# A nanobody against a Mycobacteriales acyl carrier protein

The binder covers a largely helical face of the acyl carrier protein from Mycobacteriales, where hydrophobic side chains lie between a polar edge and a cluster of acidic residues. Every structure and every effect on binding described here is computed, not measured.

Target sequence: MNDLQGAEDRVRGALNTALAGKVDLSGLGASDNLFDAGMTSHQTVQVMLALEDEFDVEFPDDRLNKATFSSIGSMVEALKDLA

Starting nanobody (VHH): QVQLQESGGGLVQAGGSLRLSCAASERKSGPRMVGWFRQGPGKEREFAAAIVISFGVTYYADSVKGRFTISRDNDKNTVYLQMNSLKPDDTAVYYCAAPPRLTEGFYPNGRGYDYWGQGTQVTVSS

A model of the two together, with the target as the first chain:
Amino acid sequence: MNDLQGAEDRVRGALNTALAGKVDLSGLGASDNLFDAGMTSHQTVQVMLALEDEFDVEFPDDRLNKATFSSIGSMVEALKDLA
Amino acid sequence: QVQLQESGGGLVQAGGSLRLSCAASERKSGPRMVGWFRQGPGKEREFAAAIVISFGVTYYADSVKGRFTISRDNDKNTVYLQMNSLKPDDTAVYYCAAPPRLTEGFYPNGRGYDYWGQGTQVTVSS
Repeated sequence: MNDLQGAEDRVRGALNTALAGKVDLSGLGASDNLFDAGMTSHQTVQVMLALEDEFDVEFPDDRLNKATFSSIGSMVEALKDLA
Repeated sequence: QVQLQESGGGLVQAGGSLRLSCAASERKSGPRMVGWFRQGPGKEREFAAAIVISFGVTYYADSVKGRFTISRDNDKNTVYLQMNSLKPDDTAVYYCAAPPRLTEGFYPNGRGYDYWGQGTQVTVSS
């Protein structure tokens, strides 16, 4: 049940890969807004795909929205419900 | 399994417009994205445009940017390619295509498209 911390670490890894360093994650907490930090809608597609690959899941349509991808925390929460 | 059917091709004068449609069918849900590709006489098939259905995010080849617009209907079952300012070089068979699944490292403009329509001919006369 410490998978929540492990999930955050895996999400951060997937974000670094998907965003290719174009968004600096090092100073961002789990609740900080990624769109405010410069993540674009095209990058959100890459993030979604990286997360699906990392966690071997497929996001349902009702999770494919800006709220789900707005922060590391919201991504972890969405993945926890699927995993 | 996705089945794709293009429509809207035809003969048009240079400078004219056509709107292509790609109807997608599946028992439970449509594809997560659709791409349009084209193959002109004596040329390799090339990417034209794509849309990620759920987000509405679009991608275009440089050769069509500003002239072609890809969109989807409200129920997301049909994808359109609006082609304006057509040139003779746009003459081609146009195919819509869909991947079975989007995967990490996917780029909409090149690979992973396993499902293809039969194609619709667009001929642009000078």

Numbering runs sequentially along each chain, without an antibody numbering scheme. At the start, the binder's CDR2 loop covers target Ser41, His42, Thr44, Val45, Met48, Leu64, Asn65 and Phe69. CDR1 reaches target Glu52 and Glu58, and CDR3 lies by target Asp53.

Each variant is built on, and compared with, the best design so far, called the baseline. Mutations are always in the binder, and target residues are labelled as such.

## Variant 1

Ser54 to Ala, Tyr59 to Phe and Leu102 to Ile are predicted to be unfavorable together. In the baseline, Ser54 rests on target Leu64, Tyr59 lies against target His42, and Leu102 grazes the neighbouring helix surface. The mutations only remove two hydroxyls and move a branch, yet the complex cannot be modelled reliably, so the cause is unclear.

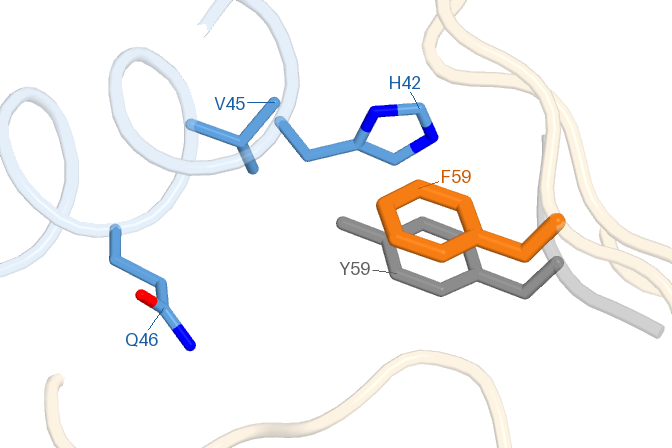
Tyr59 to Phe beside target His42, Val45 and Gln46, with the old side chain gray, the new one orange and target residues blue. Throughout, dashed lines are the polar contacts of just the one model drawn; the discussion ignores those that don't recur across predictions.

## Variant 2

Val52 to Trp with Tyr59 to Asn yields a binder predicted to grip less firmly than the baseline. No dependable pose emerges. An indole may be too large where Val52 meets target Val45, and Asn offers target His42 less surface than a ring does.

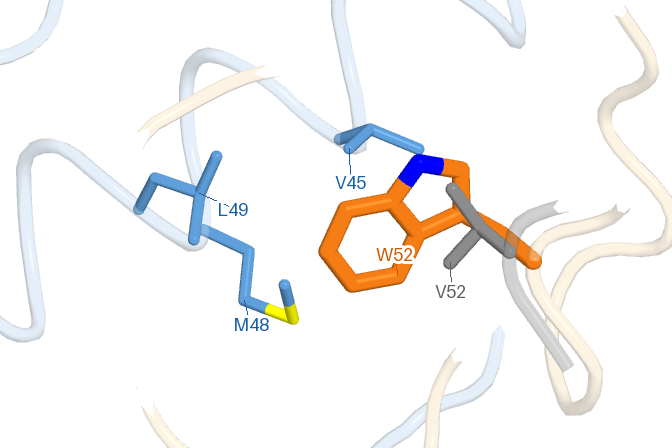
Val52 to Trp near target Val45, Met48 and Leu49.

## Variant 3

With Tyr59 to Val and Glu104 to Asp, predicted binding deteriorates sharply. The binder's placement becomes uncertain. Val gives up the ring that meets target His42, while Asp retains a negative charge at a position close to target Asp53.

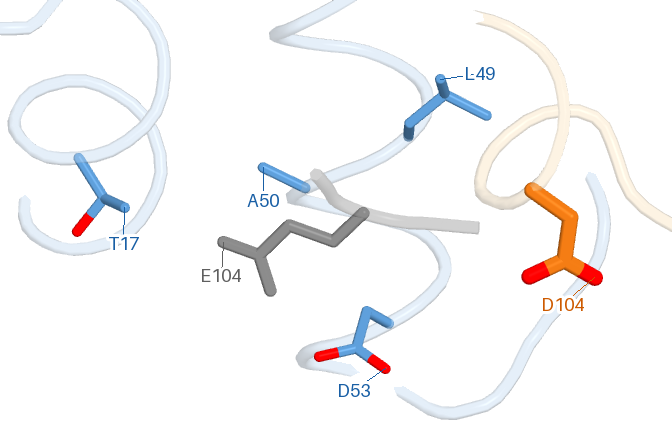
Glu104 to Asp, laid onto the baseline pose, with target Leu49, Ala50 and Asp53.

## Variant 4

Arg32 to Glu, Val52 to Tyr and Arg101 to Leu receive a strongly unfavorable prediction, with no trustworthy pose. Arg32 forms salt bridges with target Glu52 and Glu58, so reversing its charge probably turns attraction into repulsion. Tyr52 may also crowd target Val45, whereas Arg101 has no stable contact to lose.

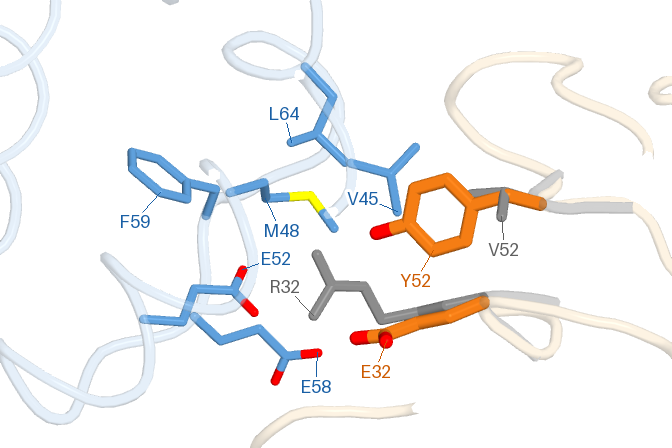
Arg32 to Glu and Val52 to Tyr, laid onto the baseline pose, with target Val45, Glu52 and Glu58.

## Variant 5

Ser54 to Lys, Tyr59 to Lys and Phe106 to Tyr give a much weaker predicted grip. The pose is unresolved. Long, charged side chains may be poor partners for target Leu64 and His42, and Phe106, which only brushes target Gln46 and Leu49, gains a hydroxyl of unknown effect.

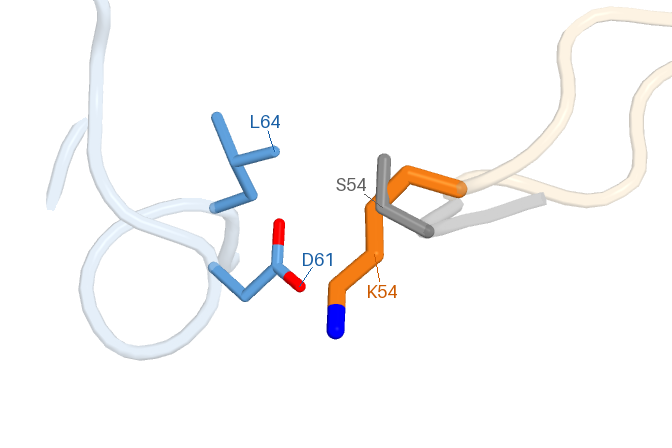
Ser54 to Lys near target Asp61 and Leu64.

## Variant 6

With Arg32 to Lys and Phe106 to Met, predicted binding holds about steady. Lys32 keeps the salt bridge to target Glu58 but loses target Glu52 and Met48. It instead hydrogen-bonds to the backbone of target Phe59 and leans on target Leu64. Met106 stays peripheral, Leu102 picks up target Met48, and Glu104 is no longer close to the charge of target Asp53. These exchanges seem to cancel, and the starting design remains the baseline.

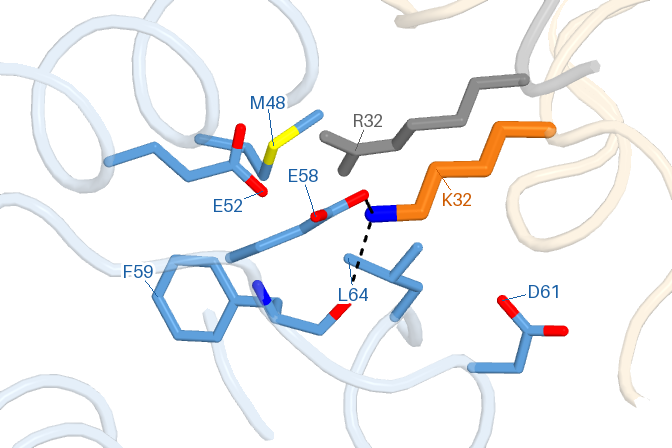
Arg32 to Lys among target Met48, Glu52, Glu58, Phe59 and Leu64.

## Variant 7

For Ser54 to Arg with Arg101 to Lys, the predicted effect is unfavorable. There is no reliable pose to explain it. Since position 101 keeps its charge and has no lasting contact, the bulk of Arg54 beside target Leu64 is the likelier cause.

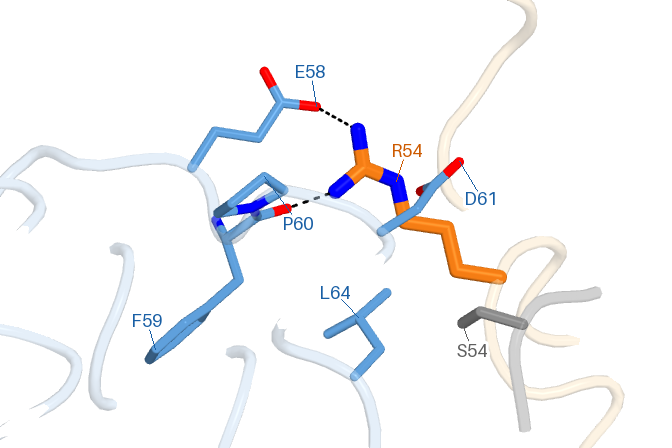
Ser54 to Arg near target Glu58, Asp61 and Leu64.

## Variant 8

Phe55 to Leu with Glu104 to Pro yields a binder predicted to grip far more firmly. Leu55 retains the phenylalanine's contacts with target Val45, Leu64, Asn65 and Phe69, giving up target Thr44 and Met48. Pro104 removes the negative charge beside target Asp53 and packs against both that residue and target Leu49. Gly105 gains a backbone hydrogen bond to target Gln46, while Arg32 leaves target Met48.

Relief of repulsion and a stiffer CDR3 could explain the gain, as could a better fit at position 55, but neither mutation is tested alone. Both are carried into the new baseline.

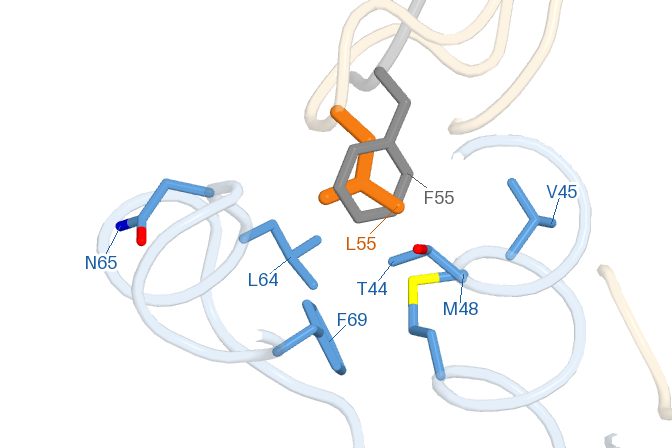
Phe55 to Leu among target Thr44, Val45, Met48, Leu64, Asn65 and Phe69.

## Variant 9

With Val57 to Trp, Thr103 to Trp and Tyr107 to Leu, predicted binding falls steeply. No convincing complex forms. Val57 sits against target Ser41, His42 and Val45, where Trp may not fit. Thr103 only skims target Leu49, and Tyr107 has no consistent contact.

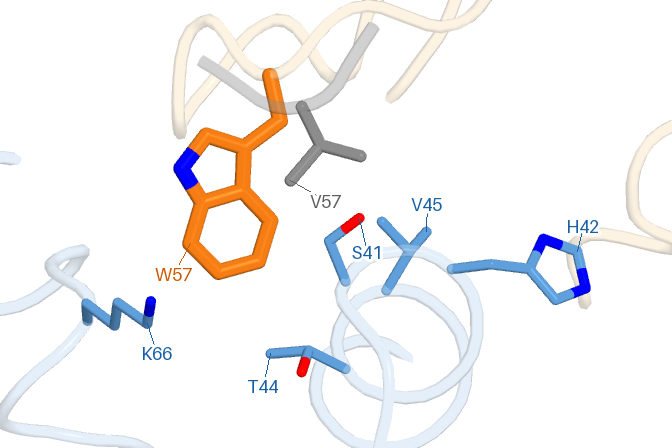
Val57 to Trp near target Ser41, His42 and Val45.

## Variant 10

Ser54 to Gly, Thr58 to Ser and Tyr59 to Glu are computed to be very unfavorable, and the pose is uncertain. Thr58 makes a backbone hydrogen bond to target His42, which Ser could in principle keep. Losing the adjacent ring and loosening CDR2 with Gly may nonetheless unsettle this edge.

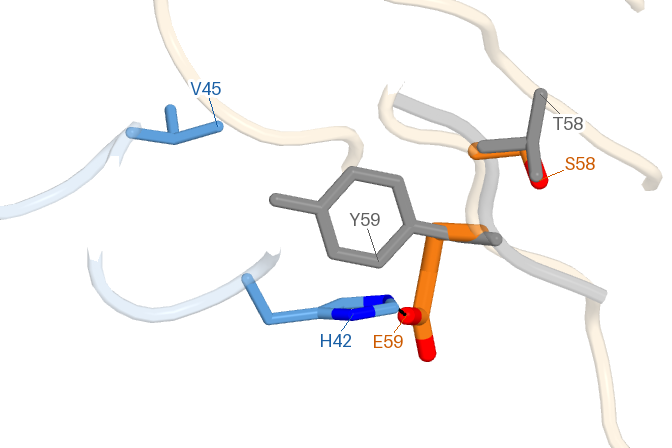
Thr58 to Ser and Tyr59 to Glu beside target His42 and Val45.

## Variant 11

Ser54 to Met with Val57 to Tyr gives a far weaker predicted hold. Met54 adds target Asp61 to its contact with target Leu64, and Tyr57 trades target His42 for target Thr44 and Lys66. Tyr59 gains a hydrogen bond to target His42, but Thr58 loses its own, and Leu55 comes off target Val45. The larger side chains appear to win new contacts at the expense of more valuable ones.

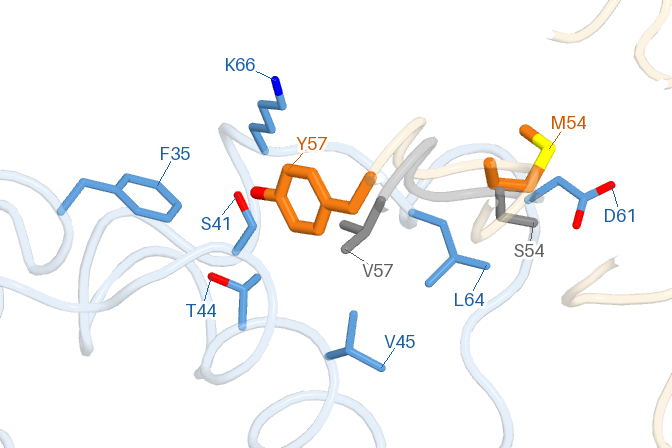
Ser54 to Met and Val57 to Tyr with target Ser41, Thr44, Val45, Asp61, Leu64 and Lys66.

## Variant 12

With Val57 to His and Gly105 to Val, modelled binding worsens greatly. The binder finds no well-defined position. His brings a polar ring to the valine's site on target Val45, and a branched residue at 105 may disfavor the backbone shape that hydrogen-bonds to target Gln46.

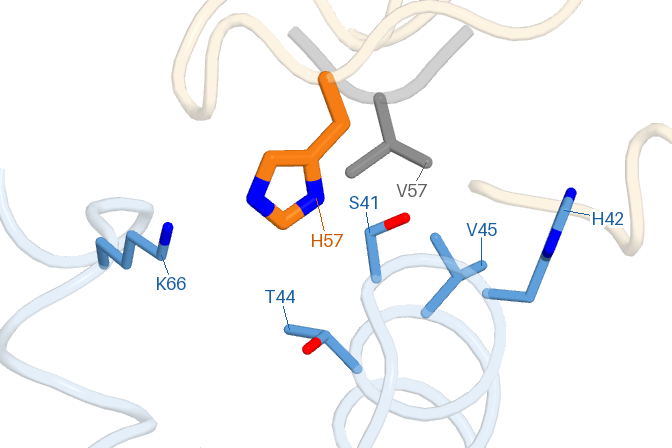
Val57 to His near target Ser41, His42 and Val45.

## Variant 13

Arg32 to Lys with Val52 to Ser is predicted to be highly unfavorable, with no credible pose. Lys32 is tolerated in variant 6, so suspicion falls on Ser52, which offers little nonpolar surface to target Val45. The baseline has since changed, however, and the two salt bridges of Arg32 may matter more here.

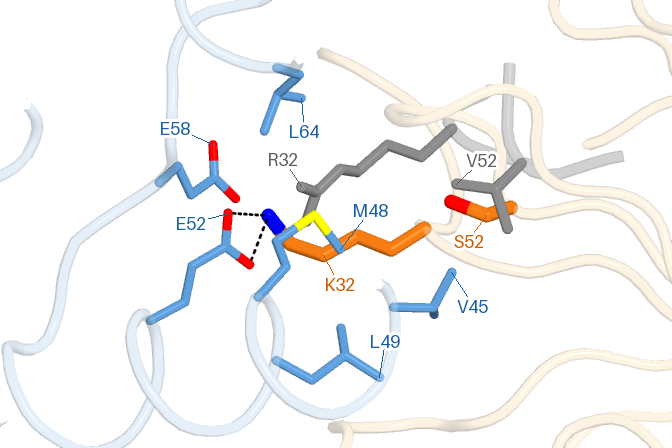
Arg32 to Lys and Val52 to Ser with target Val45, Glu52 and Glu58.

## Variant 14

Tyr59 to Gln with Leu102 to Lys loosens the predicted grip. Gln59 hardly reaches target His42, and Lys102 gives up the leucine's packing on target Leu49. Arg101 forms salt bridges with target Glu58 and Asp61, but three other contacts disappear: Leu55 with target Val45, Pro104 with target Asp53, and Gly105 with target Gln46. The added charge pairs apparently do not compensate.

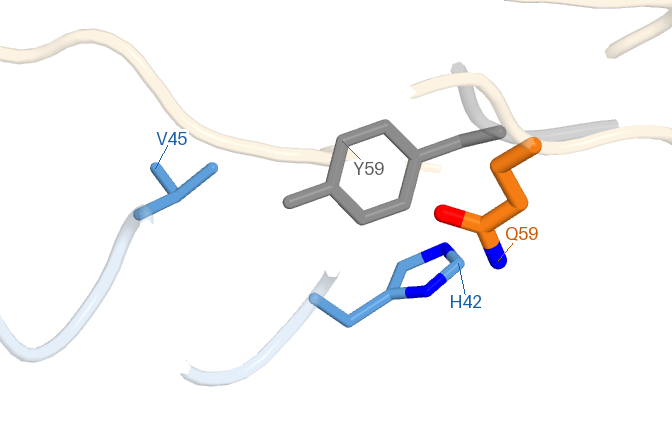
Tyr59 to Gln beside target His42 and Val45.

## Variant 15

With Tyr59 to Ser, Pro104 to Ala and Phe106 to Leu, predicted binding drops heavily. No pose is dependable. Ser removes the ring at target His42, and Ala removes the proline's constraint beside target Leu49 and Asp53. Leu106 might also disturb the baseline's backbone hydrogen bond from this position to target Gln46.

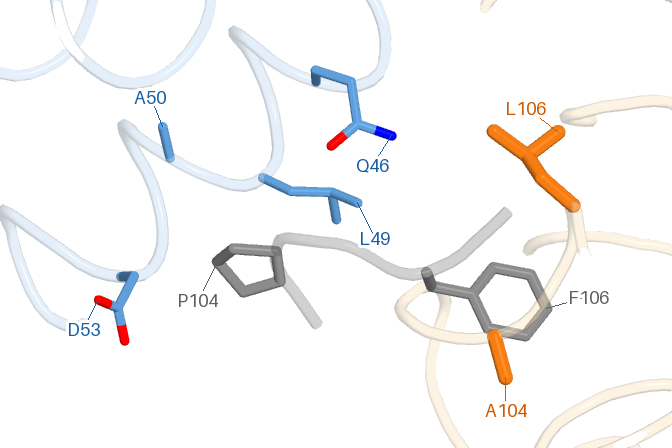
Pro104 to Ala and Phe106 to Leu, laid onto the baseline pose, with target Gln46, Leu49 and Asp53.

## Variant 16

For Ser54 to Gly, Leu102 to Tyr and Phe106 to Thr, the prediction is strongly unfavorable. The binder shifts on the target. Tyr102 leaves target Leu49, hydrogen-bonds to target Asp56 and lies on target Val57 and Glu58, the latter also pairing with Arg101.

Gly54 scarcely meets target Leu64, positions 105 and 106 lose their hydrogen bonds to target Gln46, and Leu55 and Pro104 leave target Val45 and Leu49, respectively. The shift seems to sacrifice the hydrophobic centre for the acidic rim.

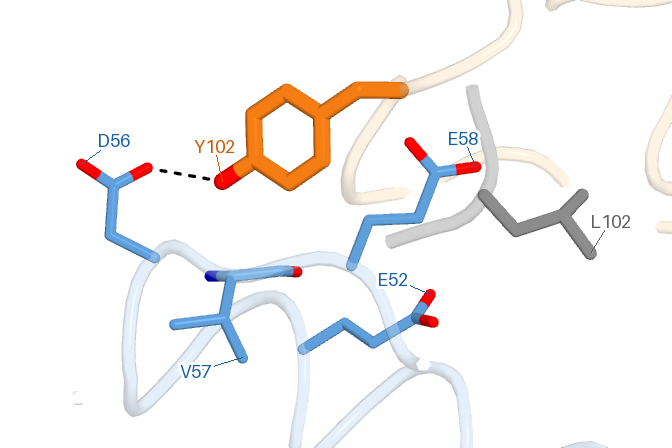
Leu102 to Tyr, with the baseline binder laid onto the new pose, near target Asp56, Val57 and Glu58.

## Variant 17

Arg32 to Met with Pro104 to Leu yields a binder expected to grip much less firmly. Uncharged Met32 loses both salt bridges and only grazes target Leu64. Leu104 keeps target Leu49 but swaps target Asp53 for target Val45. Leu55 loses target Val45 and Phe69, and Gly105 its bond to target Gln46. Hydrophobicity alone seems a poor substitute for charge at 32 or rigidity at 104.

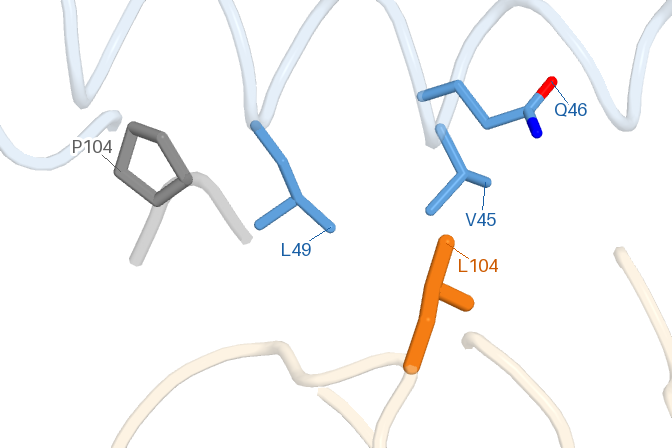
Pro104 to Leu, with the baseline binder laid onto the new pose, near target Val45, Gln46 and Leu49.

## Variant 18

With Tyr59 to Arg and Leu102 to Phe, predicted binding declines steeply. The pose is again unreliable. Arg may not reproduce the tyrosine's fit against target His42, and a rigid ring may suit target Leu49 less well than Leu102 does.

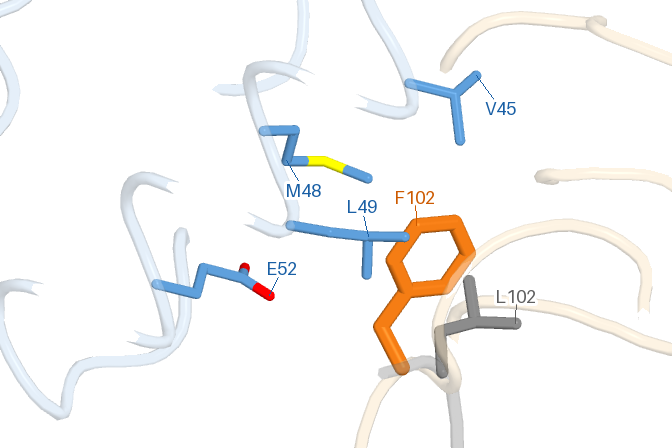
Leu102 to Phe near target Val45, Met48, Leu49 and Glu52.

## Variant 19

Ile53 to Leu, Ser54 to Ala and Arg101 to Glu are predicted to be favorable. Ala54 keeps the contact with target Leu64, where a methyl group plausibly suits the nonpolar partner. Positions 53 and 101 make no steady target contact before or after, so the contacts do not explain the gain. Ala54 also appears in the weaker variant 1 and cannot be credited alone. All three mutations are kept.

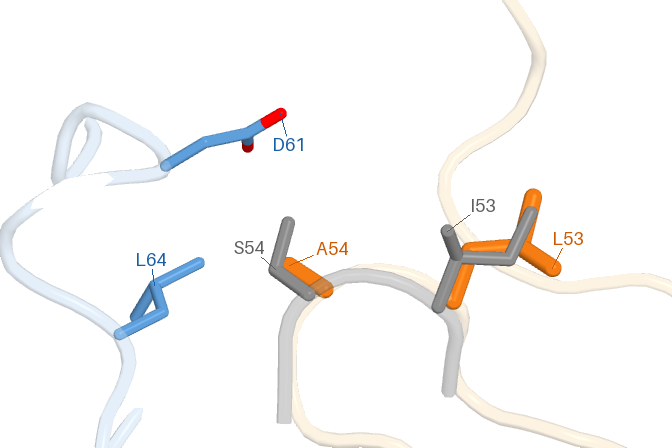
Ile53 to Leu and Ser54 to Ala near target Asp61 and Leu64.

## The best design

Variant 19 is the best overall, combining Ile53 to Leu, Ser54 to Ala, Phe55 to Leu, Arg101 to Glu and Glu104 to Pro. Its interface is modelled with confidence, and its predicted binding far exceeds that of the start.

Final sequence: QVQLQESGGGLVQAGGSLRLSCAASERKSGPRMVGWFRQGPGKEREFAAAIVLALGVTYYADSVKGRFTISRDNDKNTVYLQMNSLKPDDTAVYYCAAPPELTPGFYPNGRGYDYWGQGTQVTVSS

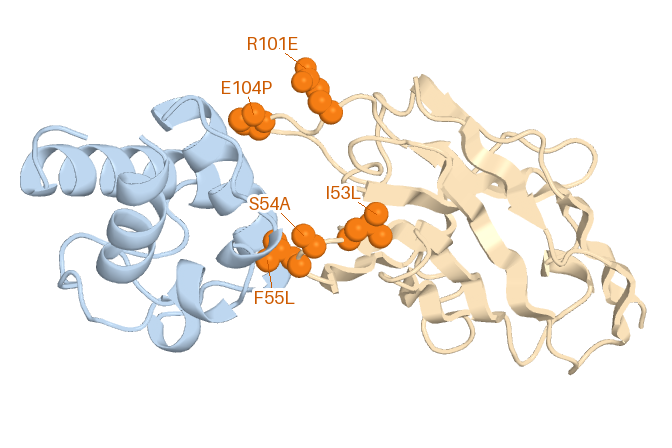
The final complex, with the target pale blue, the binder pale orange and side chains that differ from the start as orange spheres.

## What the target wants

Every variant changes several positions, so these preferences are inferred. The predictions favor compact, nonpolar CDR2 side chains: Val52 and Val57 on target Val45, Ala54 on target Leu64, and Leu55 against both of these and target Phe69. At target His42, they favor the Thr58 backbone bond and Tyr59, which is never replaced without a predicted loss.

Position 32 appears to need a positive charge, preferably Arg, for target Glu52 and Glu58. In CDR3, the predictions favor Leu102 and Pro104 on target Leu49, with Gly105 and Phe106 making backbone hydrogen bonds to target Gln46.

They argue against large side chains at 52, 54 and 57, an acid beside target Asp53, and new peripheral contacts that cost the packing on target Val45 and Leu49.